Scientist: This site asks a binder to handle oily and charged groups side by side: helices mixing aromatic rings with acidic side chains, and loops with exposed backbone. The target is a DUF6953 family protein from Enterobacterales, possibly just one domain of it, and the binder is an antibody Fv.

The target sequence is: MPTIDDVAEWMKSELDKSNRLYQETTVYKIKPLFGEVFVYTNANGNFSIDKKVLNKFKKLTGDYVIWE

The starting Fv is: VH: EVQLVESGGGLVQPGGSLRLSCAASGFDFSKYPMHWVRQAPGKGLEWVAYINPKDGITYYADSVKGRFTISADTSKNTAYLQMNSLRAEDTAVYYCARDNGDYDDSDSAMAYWGQGTLVTVSS VL: DIQMTQSPSSLSASVGDRVTITCRASQSVFKRLAWYQQKPGKAPKLLIYSVSSLQSGVPSRFSGSRSGTDFTLTISSLQPEDFATYYCQQVFGASITFGQGTKVEIK

Backbone model:
Amino acid sequence: MPTIDDVAEWMKSELDKSNRLYQETTVYKIKPLFGEVFVYTNANGNFSIDKKVLNKFKKLTGDYVIWE
Amino acid sequence: EVQLVESGGGLVQPGGSLRLSCAASGFDFSKYPMHWVRQAPGKGLEWVAYINPKDGITYYADSVKGRFTISADTSKNTAYLQMNSLRAEDTAVYYCARDNGDYDDSDSAMAYWGQGTLVTVSS
Amino acid sequence: DIQMTQSPSSLSASVGDRVTITCRASQSVFKRLAWYQQKPGKAPKLLIYSVSSLQSGVPSRFSGSRSGTDFTLTISSLQPEDFATYYCQQVFGASITFGQGTKVEIK
């Protein structure tokens, strides 16, 4: 089954293909590809990417990735 | 010693139901995900279902989604596969297998297997 | 679903031969690939996980490698007890898939 590392590696691969990740688009891809455990519903009622995934993704990409 | 023992297989008519059990011993059942994997006679391996007893999260193969339900009872160290609306193509040996780890472990794999239980779906 | 295409479907080899089995993923699975051995009438046995990590108790003649989406199981010197069917397995997606298997027969 998918791991935190798998989702982060997938996100890095997607960033490498397109030079950009949109948070709102990416989160809706994660749920069907990897499952609900990697997303959560934030205070606004929207899906957000699991914090462990984001932390691993930031480690893989360094500081050049910006959310929003 | 890690041991997994499947039971509950047998002959059932199409449209019928059957519940398989996987009795586990030799490890902390609540710590490790469990799988069901099946093998039709003379065919390859097909993954069926997954459960993580830590959070109750499940995954299913598309071929069984909506018909089969995996569950775990940590007080009995047992995983179950409830099979409903059975079809001839569900005929297989059903194995349970323990995963080595979960979402935090990139080295997870099915390291321990039972010996299987035969399910035959036939008129 | 991520499809795993195994080749060859079967092979025959002599004791001492180097045997290579290939598995191709329909998309990147990174390092999330395992190899299993199954003998007739027995449950599968994990050989290799994470492409190249040997499971405890597995002889060192078994090895795994990756080039992109192509994965290889190698038996460096085939032994009589290696007569079996071998399966690759991806565990990257929310749905696990096995290759169709490769039957290895000893001449």
């Amino acid at each position: 089954m998918p791991t935190i590392d798998d989702v982060a590696e997938w996100m890095k691969s997607e960033l490498d293909k397109s030079n950009r990740l949109y948070q709102e688009t990416t989160v809706y891809k994660i749920k069907p590809l990897f499952g609900e455990v990697f997303v959560y519903t934030n205070a606004n009622g929207n899906f957000s990417i699991d914090k462990k995934v984001l932390n691993k993704f930031k480690k893989l990409t360094g500081d050049y990735v910006i959310w929003e | 010693e890690v041991q997994l023992v499947e039971s509950g297989g047998g002959l059932v008519q199409p449209g019928g139901s059957l519940r398989l059990s996987c009795a586990a011993s030799g490890f902390d059942f609540s710590k490790y995900p469990m799988h069901w994997v099946r093998q039709a006679p003379g065919k390859g391996l097909e993954w069926v279902a997954y459960i993580n007893p830590k959070d109750g999260i499940t995954y299913y193969a598309d071929s069984v989604k909506g018909r089969f339900t995996i569950s775990a009872d940590t007080s009995k160290n047992t995983a179950y596969l409830q099979m409903n609306s059975l079809r001839a193509e569900d005929t297989a040996v059903y194995y349970c297998a323990r995963d080595n780890g979960d979402y935090d472990d990139s080295d997870s794999a099915m390291a321990y297997w039972g010996q299987g239980t035969l399910v035959t779906v036939s008129s | 679903d991520i499809q795993m295409t195994q080749s060859p479907s079967s092979l025959s080899a002599s004791v001492g031969d180097r045997v290579t089995i290939t598995c191709r993923a329909s998309q990147s699975v990174f390092k999330r690939l395992a190899w299993y051995q199954q003998k007739p009438g027995k449950a599968p046995k994990l050989l290799i996980y994470s492409v190249s990590s040997l499971q405890s108790g597995v002889p060192s003649r078994f090895s795994g490698s990756r080039s992109g989406t192509d994965f290889t199981l190698t038996i460096s010197s085939l032994q009589p007890e290696d007569f079996a069917t071998y399966y690759c397995q991806q565990v990257f997606g929310a749905s696990i898939t096995f290759g169709q298997g490769t039957k290895v027969e000893i001449k």

Colleague: All structures and outcomes here are model predictions, untested by experiment. Numbering runs sequentially along each chain, with no antibody scheme. Binder residues are marked VH or VL, and all others are the target's.

Scientist: Is a variant with valine in place of VH Tyr103 in CDR-H3 and histidine in place of VL Phe92 in CDR-L3 expected to keep, gain or lose binding?

Colleague: It is likely to lose a great deal. In the starting design, our baseline, VH Tyr103 lies against Val37 and Phe38 and makes a backbone hydrogen bond with Ile4, while VL Phe92 rests on Asp6, Trp10 and Phe34. The variant has no reliable pose. Valine is shorter and histidine more polar, so either could spoil a hydrophobic contact.

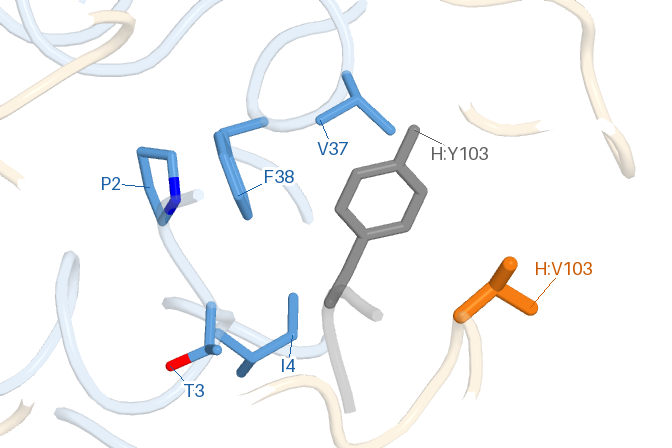
Valine in place of VH Tyr103, overlaid on the earlier pose near Ile4, Val37 and Phe38, with the old side chain gray, the new one orange and target residues blue. Throughout, dashed lines are the polar contacts of just the one model drawn; the text follows the consensus of the predictions, so the two can differ.

Scientist: Does glutamine in place of VH Ser106, in CDR-H3, make the binder less effective?

Colleague: Yes, far less effective, by prediction. The serine hydrogen-bonds to Asp5, and with glutamine no dependable complex emerges. Glutamine can also donate a hydrogen bond, but its longer reach may not suit this geometry.

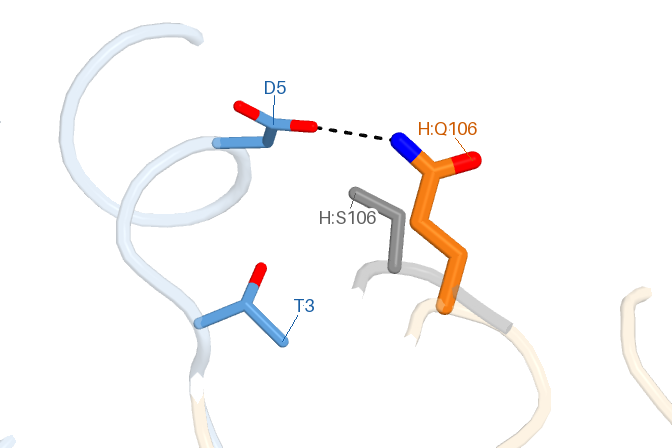
Glutamine in place of VH Ser106, beside Thr3 and Asp5.

Scientist: Suppose leucine were introduced in place of VH Ser106. What would happen to binding?

Colleague: It would probably weaken sharply, again with no trustworthy pose. Leucine has no polar group to offer Asp5, which suggests that the serine's hydrogen bond matters in the starting design.

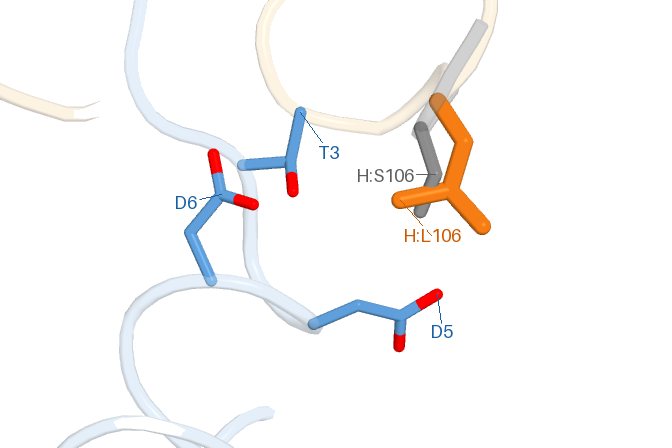
Leucine in place of VH Ser106, with Thr3, Asp5 and Asp6.

Scientist: With serine in place of VH Tyr59 in CDR-H2 and valine in place of VL Ala94 in CDR-L3, is the variant a poorer binder than the baseline?

Colleague: Yes, a much poorer predicted binder. VH Tyr59 covers Met1 and Gly35 and hydrogen-bonds to the Phe34 backbone. VL Ala94 sits against Phe34, pairing its backbone with that of Leu33. The variant's placement is uncertain. Serine gives up the ring and branched valine may crowd the backbone pairing, but their effects cannot be separated.

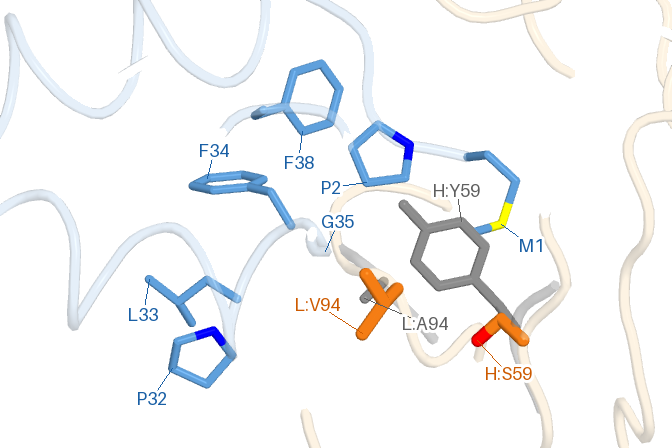
Serine in place of VH Tyr59 and valine in place of VL Ala94, around Met1, Leu33, Phe34 and Gly35.

Scientist: If we introduced glutamate in place of VH Asp104 in CDR-H3 and leucine in place of VL Val91 in CDR-L3, should we expect improvement?

Colleague: Yes, improvement is expected, and this becomes the baseline. Glutamate keeps the salt bridge to Lys52 on a longer arm. VL Val91 only grazes Met1, Pro2 and Asp6, whereas the leucine makes a backbone-to-backbone hydrogen bond with Met1. That bond needs no particular side chain, so the loop may be sitting differently. VH Tyr103 also gains packing on Ile4, and VH Ser106 on Asp5. Either mutation could be responsible.

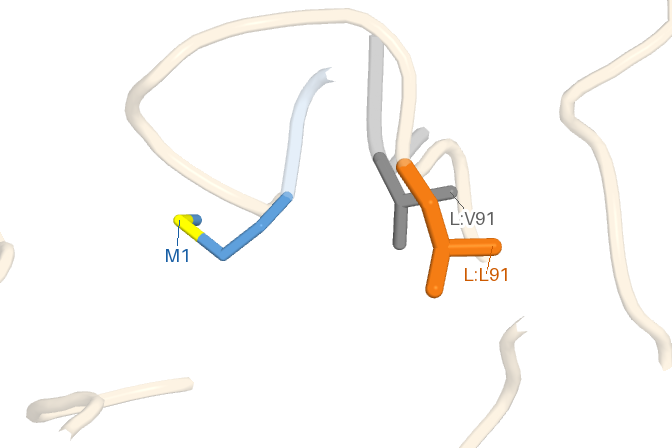
Leucine in place of VL Val91, next to Met1.

Scientist: Take tyrosine in place of VH Ile57 in CDR-H2, with alanine in place of VL Gly93 and leucine in place of VL Ile96, both in CDR-L3. Is binding expected to hold, rise or fall?

Colleague: It is likely to rise, and all three mutations carry forward. VH Ile57 has no persistent contact, but the tyrosine reaches Val37. VL Ala93, like the glycine, only brushes the target, and VL Leu96 keeps the contact with Met1. VL Ala94 gains packing on Pro2, while VH Tyr59 loses its bond to the Phe34 backbone. A ring against Val37 is a plausible benefit, though this variant cannot isolate it.

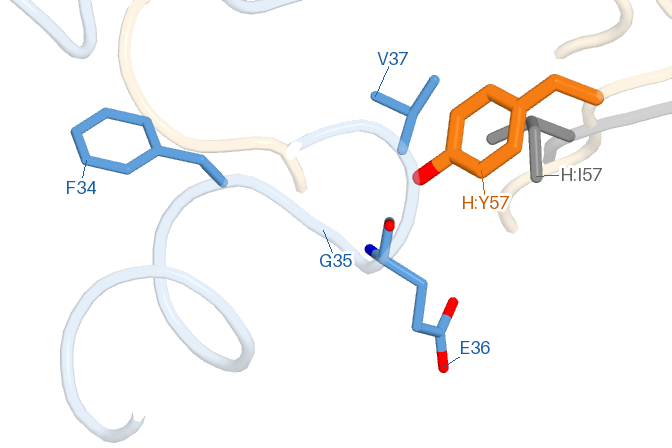
Tyrosine in place of VH Ile57, near Gly35, Glu36 and Val37.

Scientist: Does putting isoleucine back in place of VH Tyr57 render the binder less effective?

Colleague: Yes, it is predicted to be less effective, so the tyrosine stays. Both residues touch Val37 in this setting, so the contacts alone don't explain the difference. The broad ring and its hydroxyl may simply fit this target loop better.

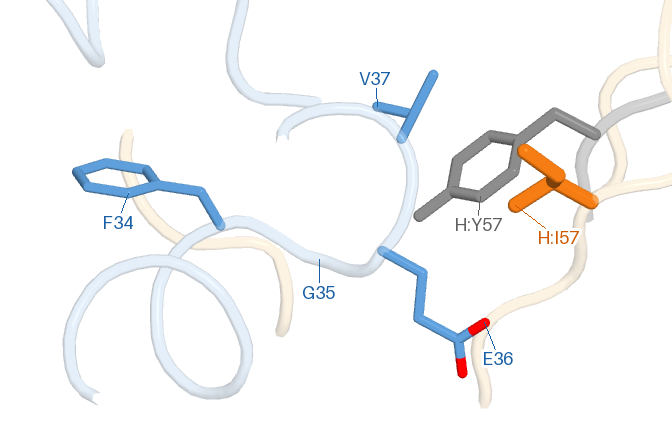
Isoleucine in place of VH Tyr57, facing Glu36 and Val37.

Scientist: Suppose we put asparagine in place of VH Ser108, in CDR-H3. What happens to binding?

Colleague: It would likely improve, making this the new baseline. Serine only skims Met1 and Thr3, while asparagine hydrogen-bonds to the Met1 backbone. Its amide probably reaches a partner that the shorter hydroxyl cannot. In this model, VH Tyr57 also hydrogen-bonds to the Glu36 backbone.

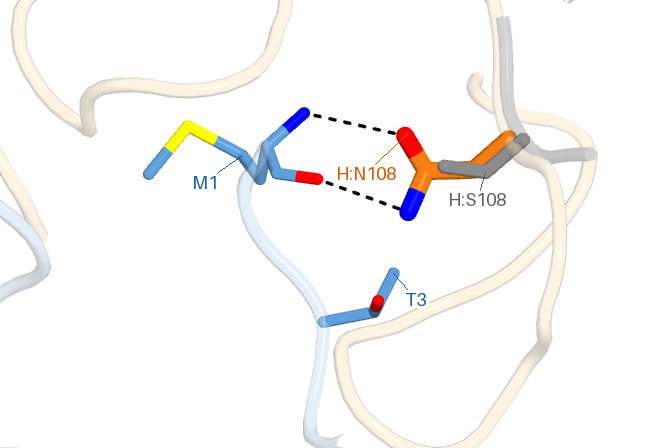
Asparagine in place of VH Ser108, with Met1 and Thr3.

Scientist: Is a variant with leucine in place of VH Asn108 and methionine in place of VL Leu96 a poorer binder than that baseline?

Colleague: Yes, far poorer in the predictions. The leucine trades the hydrogen bond to Met1 for packing on Thr3, while the methionine still touches Met1. The surroundings rearrange: Met1 loses VH His35 and VH Tyr59, meeting VH Pro33, VH Asp99 and VH Tyr103 instead, and VH Tyr57 loses its bond to Glu36. Met1 appears to be seated less favorably, through either mutation or both.

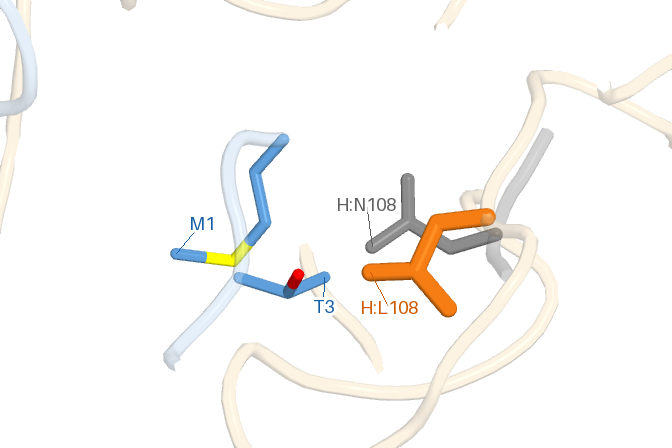
Leucine in place of VH Asn108, beside Met1 and Thr3.

Scientist: With histidine in place of VH Ser106, should we expect the binder to improve?

Colleague: No, expect no meaningful change, and the serine stays. By now it makes only glancing contact with Thr3 and Asp5, as does histidine, although VH Tyr57 adds packing on Glu36. Size alone therefore seems an unlikely explanation for the glutamine and leucine results. Those come from the starting design, where the serine bonds to Asp5, so tolerance may depend on the rest of the interface.

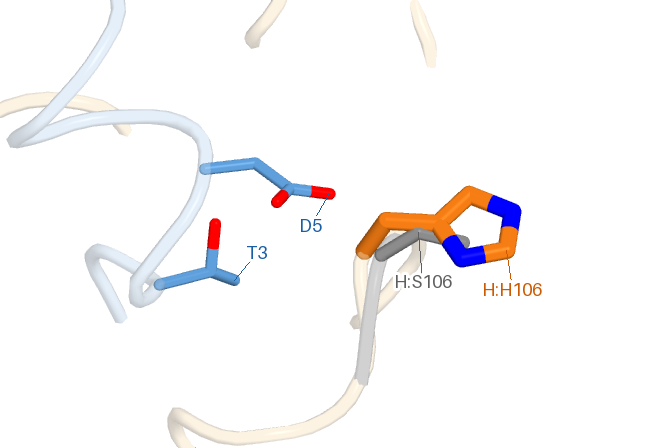
Histidine in place of VH Ser106, near Thr3 and Asp5.

Scientist: Is arginine in place of VL Phe92 expected to preserve, strengthen or weaken binding?

Colleague: It is likely to weaken it greatly. The phenylalanine nestles against Asp6, Trp10 and Phe34, and arginine yields no convincing pose. Although Asp6 offers an opposite charge, the two aromatic neighbors apparently favor a nonpolar ring. That also fits the earlier variant containing histidine here.

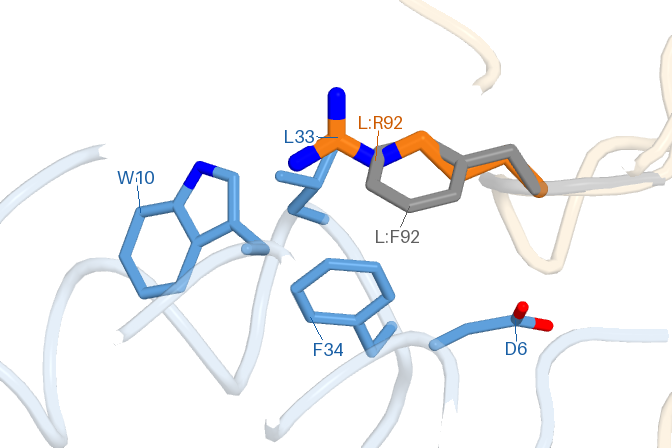
Arginine in place of VL Phe92, overlaid on the earlier pose among Asp6, Trp10, Leu33 and Phe34.

Scientist: Do glutamine in place of VH Asp105, in CDR-H3, and isoleucine in place of VL Ala93 make the binder less effective?

Colleague: Yes, the modelled loss is large. Aspartate and glutamine alike hardly meet Thr3. The isoleucine presses on Leu33, which alanine only brushes, and VH Tyr57 gains packing on Glu36. But VL Phe30 in CDR-L1 comes away from Trp10 and Ser13, and VL Ala94 from Pro2. The added bulk may lever VL off the target, though the VH mutation could contribute too.

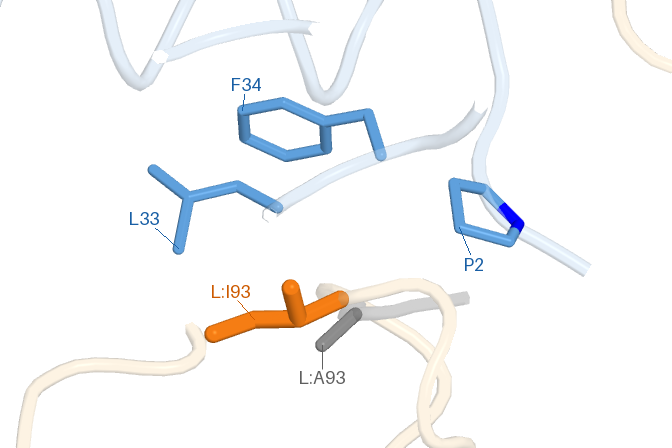
Isoleucine in place of VL Ala93, with Pro2, Leu33 and Phe34.

Scientist: Suppose aspartate were introduced in place of VH Asn108. How would binding respond?

Colleague: It would probably weaken severely. The bond to the Met1 backbone disappears, the aspartate finds no lasting contact, and VH His35 loses Met1 too. Aspartate has nearly asparagine's shape, but it is charged and cannot donate a hydrogen bond. I infer that this position needs a donor with enough reach, which leucine also lacks.

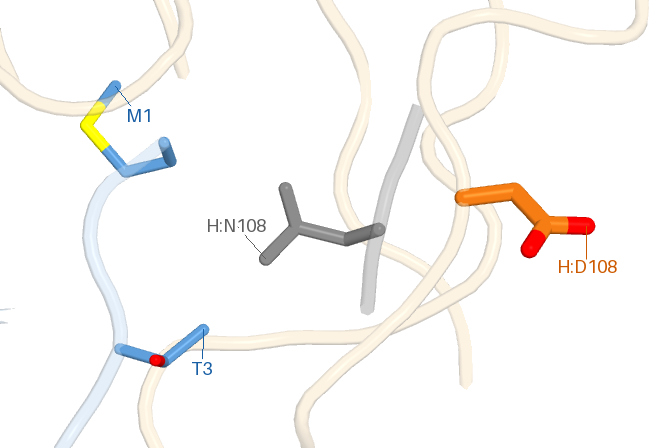
Aspartate in place of VH Asn108, near Met1 and Thr3.

Scientist: Is the variant with tyrosine in place of VL Ala94 a poorer binder than the baseline?

Colleague: Yes, it is predicted to be poorer. Tyrosine keeps the contacts with Pro2, Leu33 and Phe34 and adds Met1. VH Tyr59 gains hydrogen bonds to the backbone of Glu36 and Val37, while VH Tyr57 swaps its bond to Glu36 for packing. These contacts don't clearly explain the decline. Perhaps extra bulk strains the fit, which would also be consistent with the variant containing valine here.

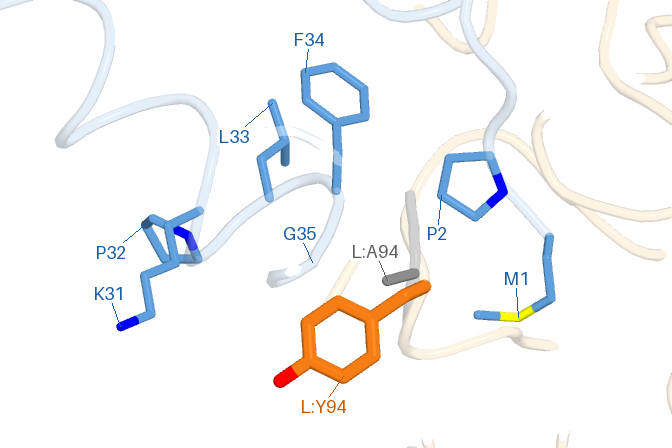
Tyrosine in place of VL Ala94, among Met1, Pro2, Leu33 and Phe34.

Scientist: If we introduced histidine in place of VH Tyr57, phenylalanine in place of VH Tyr103 and phenylalanine in place of VL Leu96, should we expect improvement?

Colleague: No, expect a steep decline. In the baseline, these residues engage Glu36 and Val37, the Ile4 backbone with Val37 and Phe38, and Met1, respectively. The variant has no credible pose. Histidine shortens the reach toward Glu36, one phenylalanine removes a hydroxyl, and the other may crowd Met1, but none can be singled out.

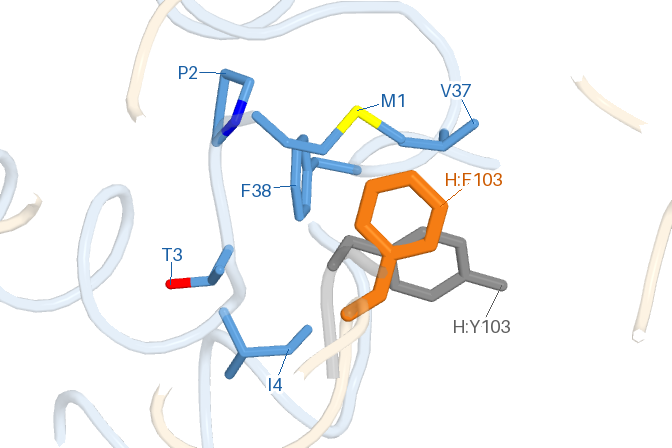
Phenylalanine in place of VH Tyr103, with Ile4, Val37 and Phe38.

Scientist: Which design is best overall?

Colleague: The baseline with VH Tyr57, Glu104 and Asn108, and VL Leu91, Ala93 and Leu96. It is predicted to bind far better than the start, and its interface is modelled with confidence.

Its sequence is: VH: EVQLVESGGGLVQPGGSLRLSCAASGFDFSKYPMHWVRQAPGKGLEWVAYINPKDGYTYYADSVKGRFTISADTSKNTAYLQMNSLRAEDTAVYYCARDNGDYEDSDNAMAYWGQGTLVTVSS VL: DIQMTQSPSSLSASVGDRVTITCRASQSVFKRLAWYQQKPGKAPKLLIYSVSSLQSGVPSRFSGSRSGTDFTLTISSLQPEDFATYYCQQLFAASLTFGQGTKVEIK

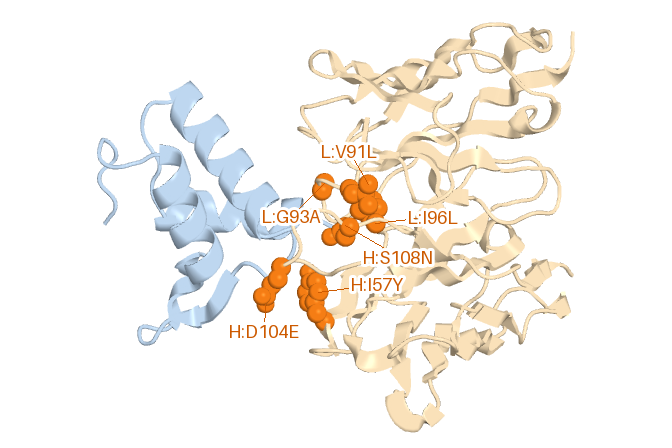
The final complex, with the target pale blue, the binder pale orange and side chains that differ from the start as orange spheres.

Scientist: What does this target want from a binder?

Colleague: The predictions favor enclosing the Met1 side chain with VH His35, Tyr50 and Tyr59 and VL Leu96, while VH Asn108 and VL Arg32 hydrogen-bond to its backbone. They favor nonpolar rings at VL Phe30 and Phe92 against Trp10, and tyrosines at VH positions 57 and 103 around Val37. Opposite charges complete the interface, with VH Glu104 meeting Lys52 and VL Arg32 meeting Asp6.

The models argue against a charge at VL position 92, losing the amide at VH position 108, and bulk at VL position 94 and possibly 93. They also suggest caution in replacing VH Ser106 wherever it bonds to Asp5, and in accepting a new contact that displaces established ones.